# A nanobody against a dinitrogenase iron-molybdenum cofactor biosynthesis domain-containing protein

## The strand and helix site

A site where a β-strand runs beside a helix poses a mixed chemical problem. Here, backbone groups and charged side chains lie among methionine, isoleucine and tyrosine, so a binder must cover nonpolar surface without leaving polar groups unpaired. The target is a dinitrogenase iron-molybdenum cofactor biosynthesis domain-containing protein from unclassified Lachnospiraceae, possibly represented by a single domain. All structures and binding changes described here are computed, not measured.

Target sequence: MKIAVSFDNGNIFKHVGDTKEFKVYEVENGMITRTEVLESVGKGRGMVVDFLTQHSCEVLICNEICSGAKGAVQETGARVFGAVTGDADASVEAFLRGELKDGDTVVCNHD

Starting nanobody (VHH): QVQLVESGGGLVQAGGSLRLSCAASGSIDNVIQMGWYRQAPGKQRELVAAINVEGNTLYADSVKGRFTLSRDNAKNTVYLQMNSLKPEDTAVYYCNVFAGRQYWGQGTQVTVSS

In silico complex, binder last:
């Protein structure tokens, strides 16, 4: 399983469509086996969908995401946890414990 | 903050044994995973063994049956018993802990001579 977190210097980036990087976590048997910080190309929901598809990510953890972008990501088959703040590693740890909660979306400004 | 103290590395003959230890201290309330990675010169760092809070373990295929990971929860310490060592096991071994963040030890050299 692969988990992507919108990422900036250890923390979850505020606006998923504007992130320059994702931290990707490979997980096997409930344990993190590898992490990698990867650059994204472009902006907006198209960039997010393309990144998740290219890297076969099954989960997205992010802060702000609009309902349209969340829907587009969900159409790829990925699970989305939005409105998550703080440390990227901590959010994945919470997900693995079954404690991470999906939050509310924001109003889309055409992304 | 979490501090990691690694020990047990060194030089050993092929077929020999070493025991690595890694003690975690500091802000360790939420340790969810501890383990060992290794990096040989010119290669990427790779997982050797990991254990989570439920006691589930994962081993790299190259070490299964030869290495045993164990932990002492009271001391927040993990041990890697390395038996039947091969020259291919020569690497720097790093302790790795997930406890709110990912933490790495400074590494301990293991050298296996033929």
């Amino acid at each position: 399983m692969k988990i992507a977190v919108s990422f900036d210097n250890g923390n979850i980036f505020k606006h998923v469509g504007d992130t320059k990087e994702f931290k990707v976590y490979e997980v096997e048997n409930g344990m993190i086996t590898r992490t990698e910080v990867l650059e994204s190309v472009g902006k907006g929901r198209g960039m997010v969908v393309d990144f998740l598809t290219q890297h076969s990510c099954e989960v997205l953890i992010c802060n702000e995401i609009c309902s349209g972008a969340k829907g587009a990501v969900q159409e790829t088959g990925a699970r989305v946890f939005g409105a998550v703040t703080g440390d990227a590693d901590a959010s994945v740890e919470a997900f693995l414990r079954g404690e991470l909660k999906d939050g509310d979306t924001v109003v889309c400004n055409h992304d | 903050q979490v501090q990691l103290v690694e020990s047990g590395g060194g030089l050993v003959q092929a077929g020999g044994s070493l025991r690595l230890s890694c003690a975690a201290s500091g802000s360790i309330d939420n340790v969810i995973q501890m383990g060992w990675y290794r990096q040989a010169p010119g290669k990427q760092r790779e997982l050797v063994a990991a254990i989570n809070v439920e006691g589930n373990t994962l081993y790299a295929d190259s070490v299964k049956g030869r290495f045993t990971l164990s932990r002492d929860n009271a001391k927040n310490t993990v041990y890697l018993q390395m038996n039947s060592l091969k020259p291919e096991d020569t690497a720097v071994y790093y302790c790795n802990v997930f406890a709110g963040r990912q933490y790495w030890g400074q590494g301990t050299q293991v050298t296996v001579s033929s």

Numbering is sequential along each chain and follows no antibody scheme. Each mutant is made from and compared with the template, meaning the best design so far.

Initially, binder Q33, Y37, L47, N52 and L58 meet the target's strand region around M31, I32 and T33. Binder I32 and the CDR3 loop face the helix bearing target D89 and E93.

## CDR3 and the contacts along the strand

F98→W, in CDR3, is predicted to strengthen binding greatly. Phenylalanine rests against target I32 and E93, while tryptophan keeps these contacts and also reaches Y25, T35 and D89. The longer side chain probably suits the space between strand and helix. Although binder R101 loses its packing and salt bridge with target D87, this mutant becomes the template.

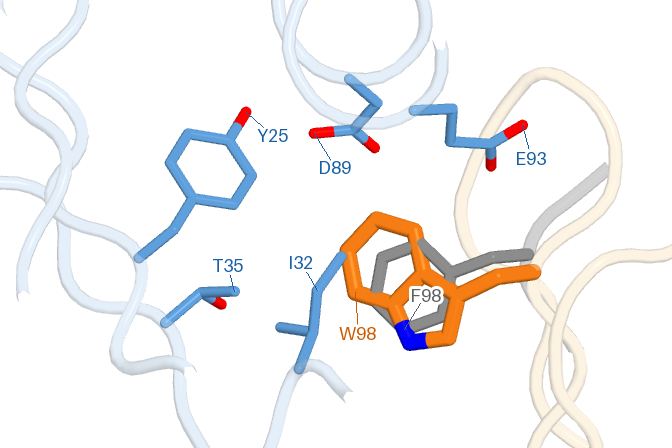
F98→W beside target Y25, I32, T35, D89 and E93, with the old side chain gray, the new one orange and target residues blue. These views use one predicted model apiece and draw its polar contacts as dashes; the discussion ignores those that don't recur across predictions.

The CDR2 substitution T57→I is predicted to be tolerated, without a gain. Threonine only grazes target N29 and M31, and isoleucine only grazes M31. Added hydrophobicity apparently finds little to cover here, and the template is unchanged.

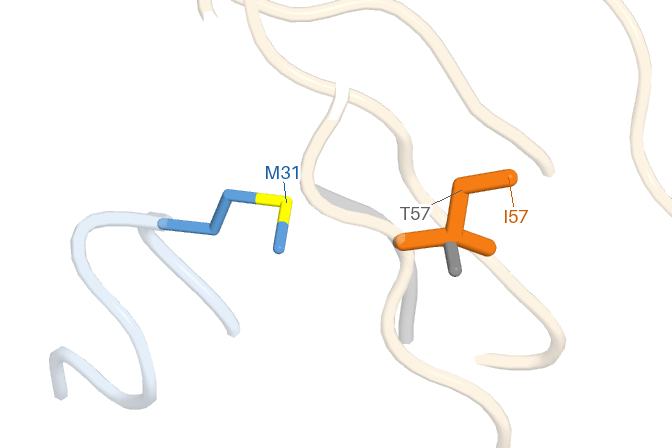
T57→I near target M31.

For Q33→L, in CDR1, the predicted effect is strongly negative. Glutamine lies against target M31 and I32 and hydrogen-bonds to the backbone of the latter. Leucine is similar in size but cannot form that bond, which plausibly explains the loss. The mutant cannot be placed reliably on the target, so its own contacts are unknown.

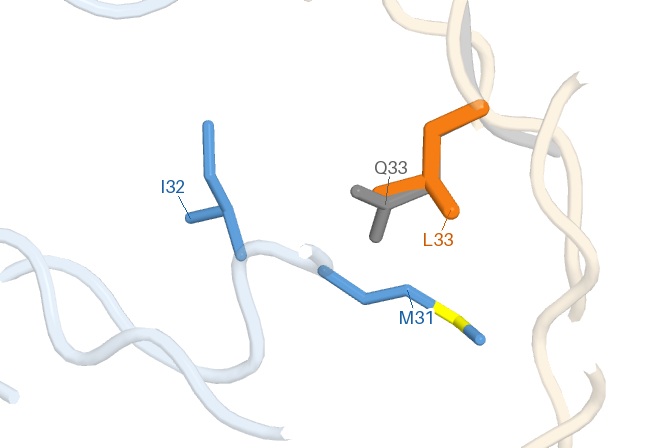
Q33→L with target M31 and I32.

## The CDR3 backbone and the CDR2 edge

G100→S, in CDR3, is predicted to weaken binding. The glycine backbone hydrogen-bonds to target E93 and to the backbone of target A90. Serine keeps only the E93 bond, and neighbouring binder R101 loses its backbone bond to E93. The loop seems to sit less well against the helix, with no compensation from the new hydroxyl.

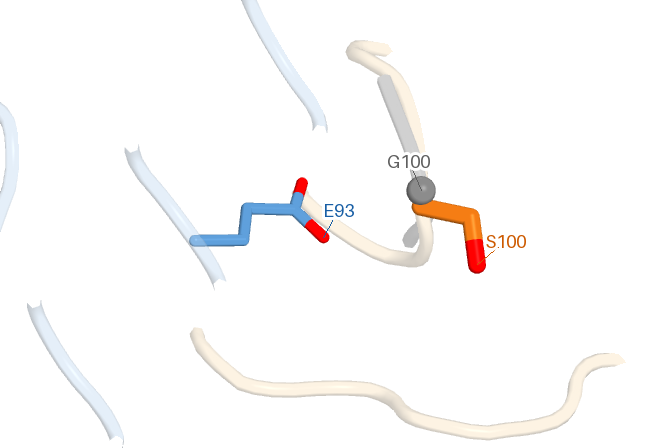
G100→S beside target E93.

In CDR2, N56→V is predicted to be neutral and is not kept. Asparagine brushes target N29 and M31, whereas valine brushes M31 alone, and binder L58 stops packing against that methionine. These peripheral contacts appear to contribute little.

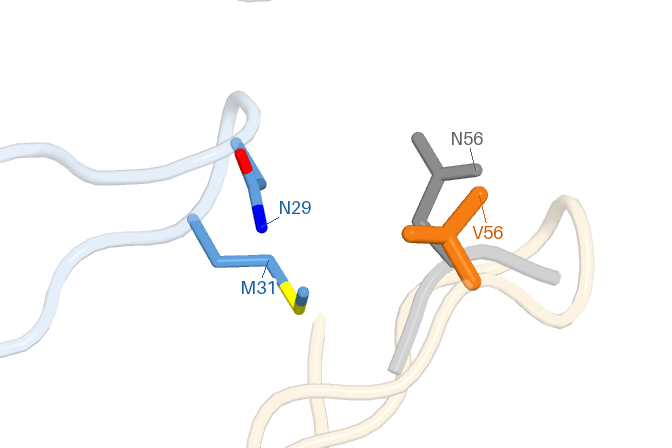
N56→V near target N29 and M31.

G100→Q is predicted to be damaging. As with serine, the backbone bond to target E93 survives and the one to A90 disappears. Binder I32 gains contact with target R97, but this does not offset the change. The loss common to both mutants suggests that backbone pairing with target A90 helps to seat CDR3.

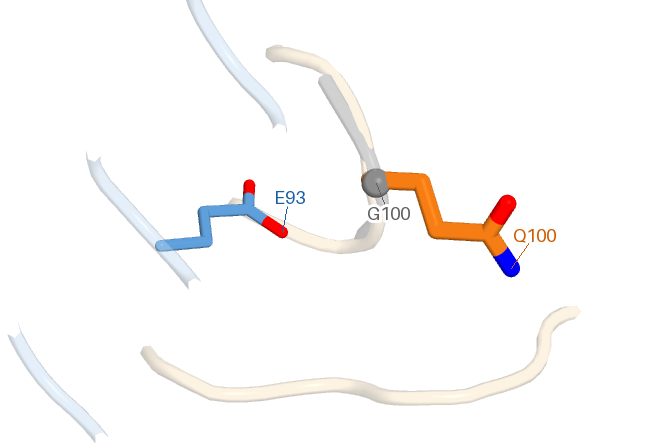
G100→Q beside target E93.

Shortening a CDR2 side chain with L58→V leaves predicted binding about the same. Leucine contacts target E28, N29 and M31, and valine retains E28 and M31. A smaller aliphatic group appears sufficient to cover this patch, but the template keeps leucine.

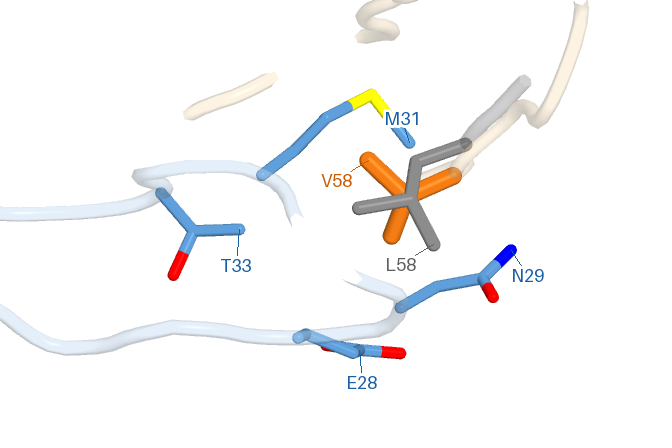
L58→V with target E28, N29, M31 and T33.

## The loops facing the helix

The binder's I32→V substitution, in CDR1, is predicted to be tolerated and is not carried forward. Both side chains rest on target E93, so the extra carbon of isoleucine seems to add little. Binder R101 loses its backbone bond to E93 at no evident cost, which suggests that this bond is dispensable.

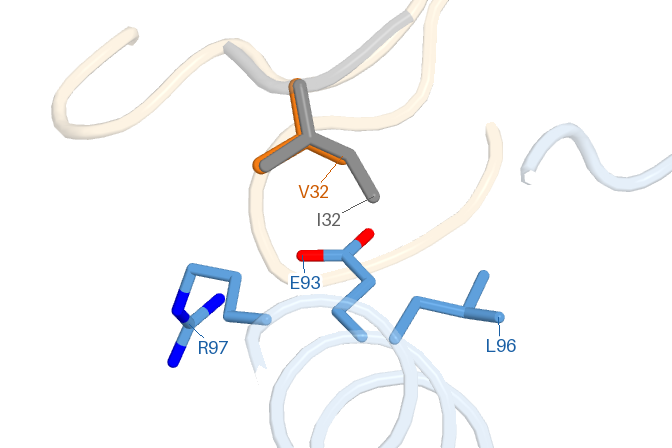
Binder I32→V with target E93, L96 and R97.

R101→Y, in CDR3, has a negative predicted effect. Arginine lies against target D89 and bonds to E93 through its backbone, while tyrosine makes only glancing contact with either. A flexible, positively charged side chain probably suits this acidic surface better than a neutral ring does.

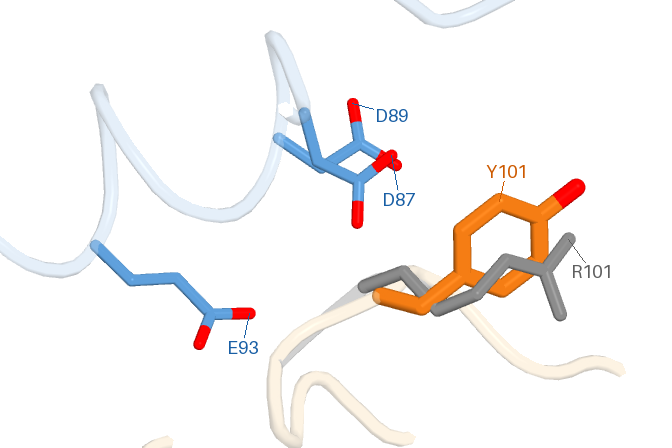
R101→Y near target D87, D89 and E93.

W98→P is predicted to be severely damaging. Tryptophan spans target Y25, I32, T35, D89 and E93, but no dependable arrangement emerges for the proline mutant. Proline has little reach, lacks a backbone NH and restricts the chain, so it may both vacate the space and distort the base of CDR3.

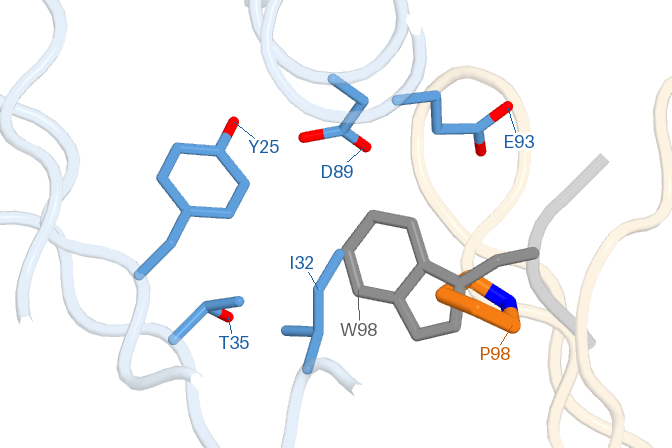
W98→P, laid onto the template's pose, with target Y25, I32, T35, D89 and E93.

## CDR2 beside the target methionine

A50→Y, at the start of CDR2, is predicted to weaken binding sharply. Alanine scarcely reaches target M31, whereas tyrosine packs against it, so the contacts alone do not explain the result. One possibility is that the ring is too bulky for this position and crowds its surroundings.

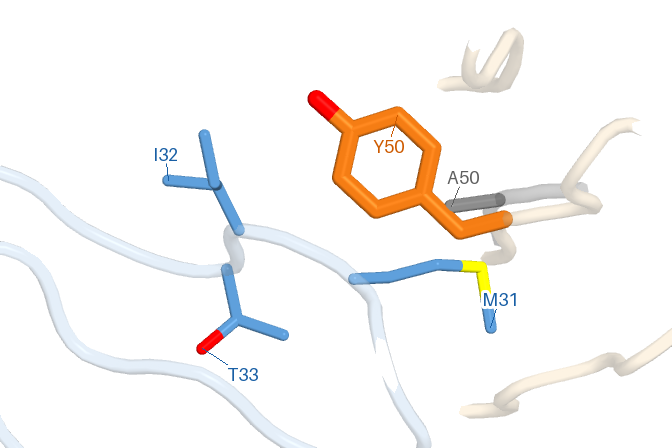
A50→Y with target M31, I32 and T33.

The predicted effect of L58→P is strongly negative. Proline keeps contact with target M31 but gives up E28 and N29. Since valine is tolerated here, smaller size alone is an unlikely cause. The missing E28 contact or proline's constraint on the binder backbone is a more plausible one.

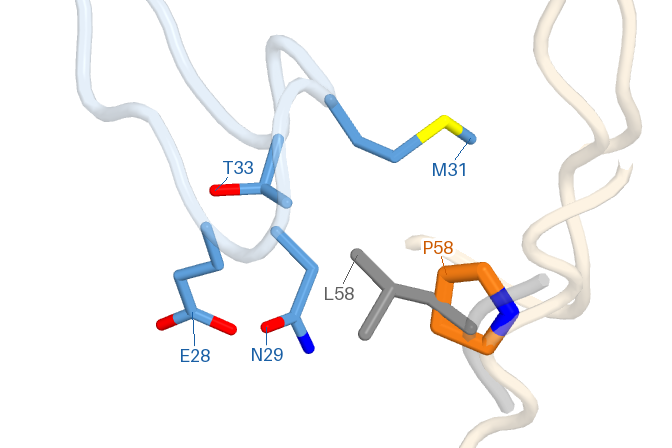
L58→P with target E28, N29, M31 and T33.

N56→S makes no appreciable difference to predicted binding, and asparagine stays. Serine skims target N29 and M31 just as asparagine does. Together with the valine mutant, this suggests a position too loosely engaged to discriminate between small polar and nonpolar groups.

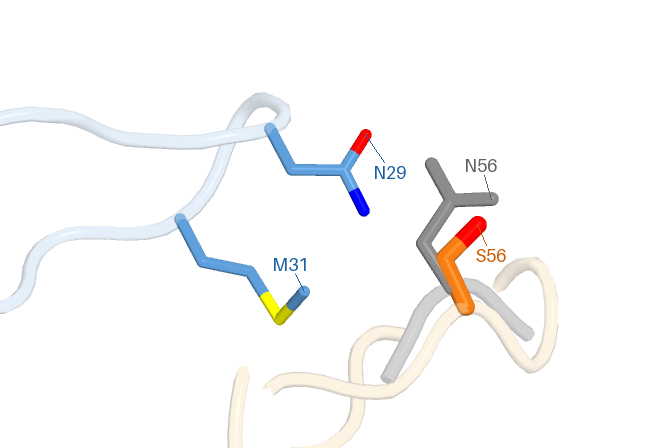
N56→S near target N29 and M31.

L58→I is predicted to be tolerated but is not adopted. Like valine, isoleucine stays against target E28 and M31 and no longer packs against N29. The branching of the aliphatic side chain thus seems unimportant, as does the N29 contact.

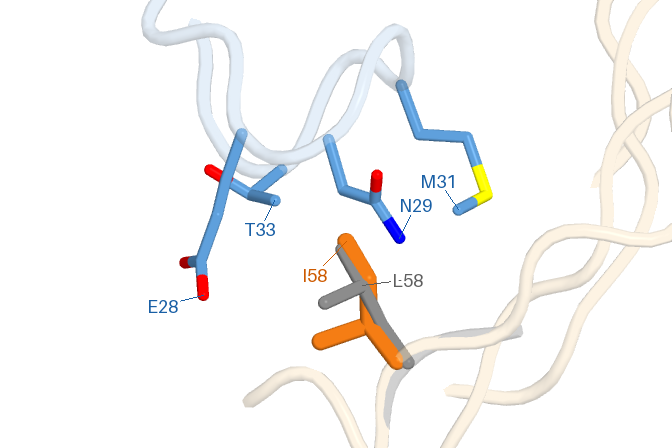
L58→I with target E28, N29, M31 and T33.

For N52→S, also in CDR2, the predicted effect is neutral, leaving the template as it is. Both residues sit against target M31. The asparagine amide appears unnecessary for a contact that a shorter side chain can also supply.

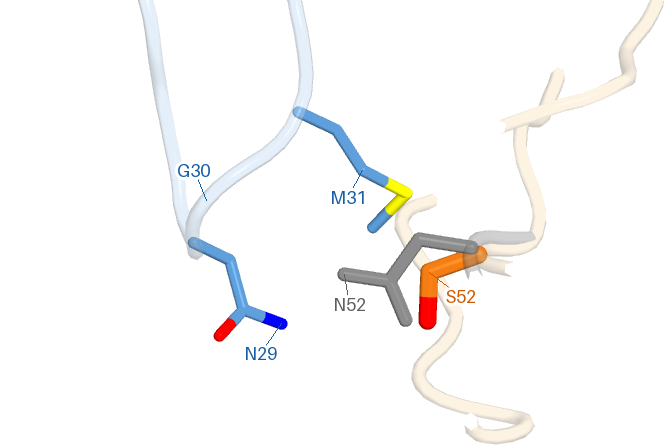
N52→S with target N29, G30 and M31.

## CDR1 and its neighbouring loops

Binder I32→F is predicted to be advantageous. Isoleucine contacts only target E93, while phenylalanine also reaches target I32, L96 and R97, and the backbone of binder N30 gains a hydrogen bond to R97. The ring probably helps by covering nonpolar surface between strand and helix that isoleucine and valine leave open.

Elsewhere, binder L58 loses its packing with target M31, binder W98 its packing with target E93, and binder R101 its backbone bond to E93. The predicted balance still favors this mutant, which becomes the template and carries both F32 and W98.

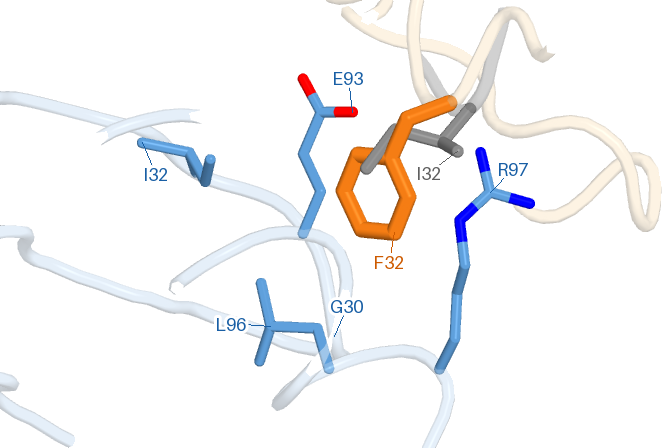
Binder I32→F with target G30, I32, E93, L96 and R97.

On this template, W98→R is predicted to be tolerated, with no gain. Tryptophan contacts target Y25, I32, T35 and D89, whereas arginine retains only I32. Binder F32 also loses contact with target I32, and binder A99 and Q102 lose their backbone bonds to target E93 and D89, respectively. The contacts do not explain why these losses cost so little, although a long, positive side chain near the acidic helix may compensate. Tryptophan is retained.

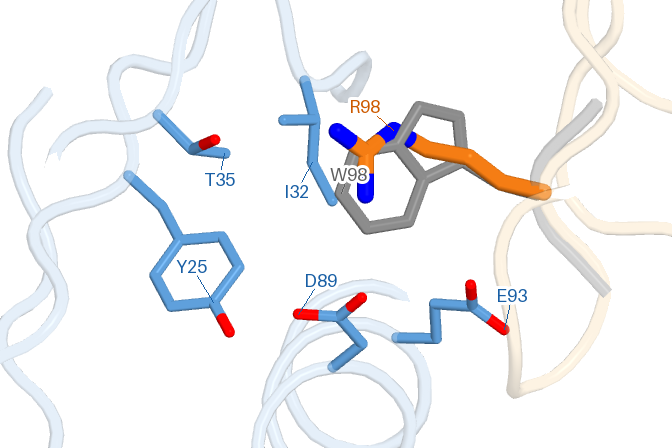
W98→R with target Y25, I32, T35, D89 and E93.

I51→P, in CDR2, is predicted to be highly damaging. Both residues make only marginal contact with target M31, and binder Y37 even gains a hydrogen bond to the backbone of target I32. The contacts therefore offer no explanation. This isoleucine usually points into a nanobody's core, so proline may disturb the structure supporting CDR2.

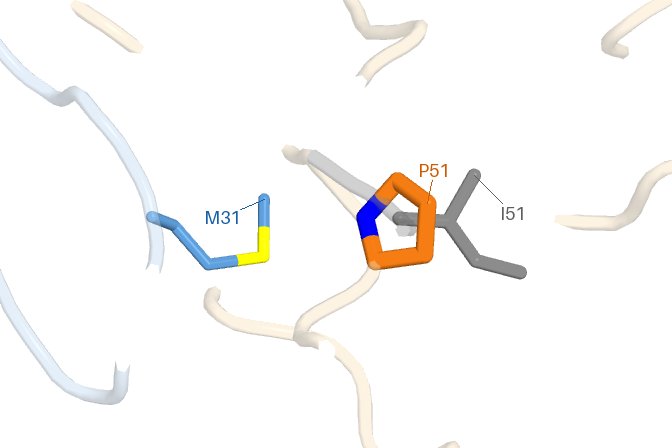
I51→P near target M31.

G100→R has a neutral predicted effect, and glycine stays. Unlike serine and glutamine, arginine preserves the backbone bonds to both target A90 and E93. Binder R101 gains a salt bridge with target D87, while binder A99 loses its backbone bond to E93. Keeping the A90 pairing thus seems more important than keeping glycine itself. Because this template also carries F32, the difference from the earlier mutants cannot be assigned to arginine alone.

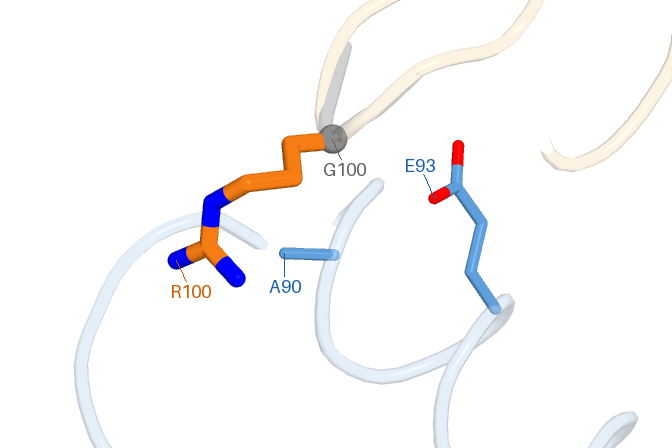
G100→R with target A90 and E93.

## The whole interface

The best design overall is I32→F/F98→W. Its interface is modelled with confidence, and it is predicted to bind much more strongly than the starting nanobody.

Final sequence: QVQLVESGGGLVQAGGSLRLSCAASGSIDNVFQMGWYRQAPGKQRELVAAINVEGNTLYADSVKGRFTLSRDNAKNTVYLQMNSLKPEDTAVYYCNVWAGRQYWGQGTQVTVSS

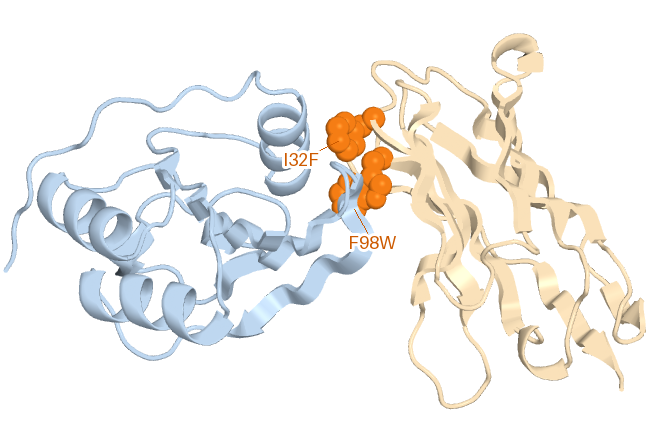
The final complex, with the target pale blue, the binder pale orange and the side chains changed by I32→F/F98→W as orange spheres.

The predictions favor a binder that bridges the target's strand and helix with large side chains. At binder position 32, phenylalanine is preferred to isoleucine or valine. At position 98, tryptophan is much preferred to phenylalanine, although arginine does about as well when F32 is present.

Around this packing, they favor hydrogen bonds that involve backbone. Binder Q33 offers its amide to the backbone of target I32, and binder Y37, which is not varied, bonds to the backbone of target T33. CDR3 fares best when position 100 pairs with target A90, as glycine and arginine do, and when position 101 presents arginine instead of tyrosine to the acidic helix.

Along the edge near target M31, binder positions 52, 56 and 57 accept the modest changes tried, and position 58 accepts leucine, isoleucine or valine, all without predicted gain. The changes to avoid, on these predictions, are leucine in place of binder Q33, a bulky ring at position 50, substitutions at position 100 that break the pairing with target A90, and proline at position 51, 58 or 98.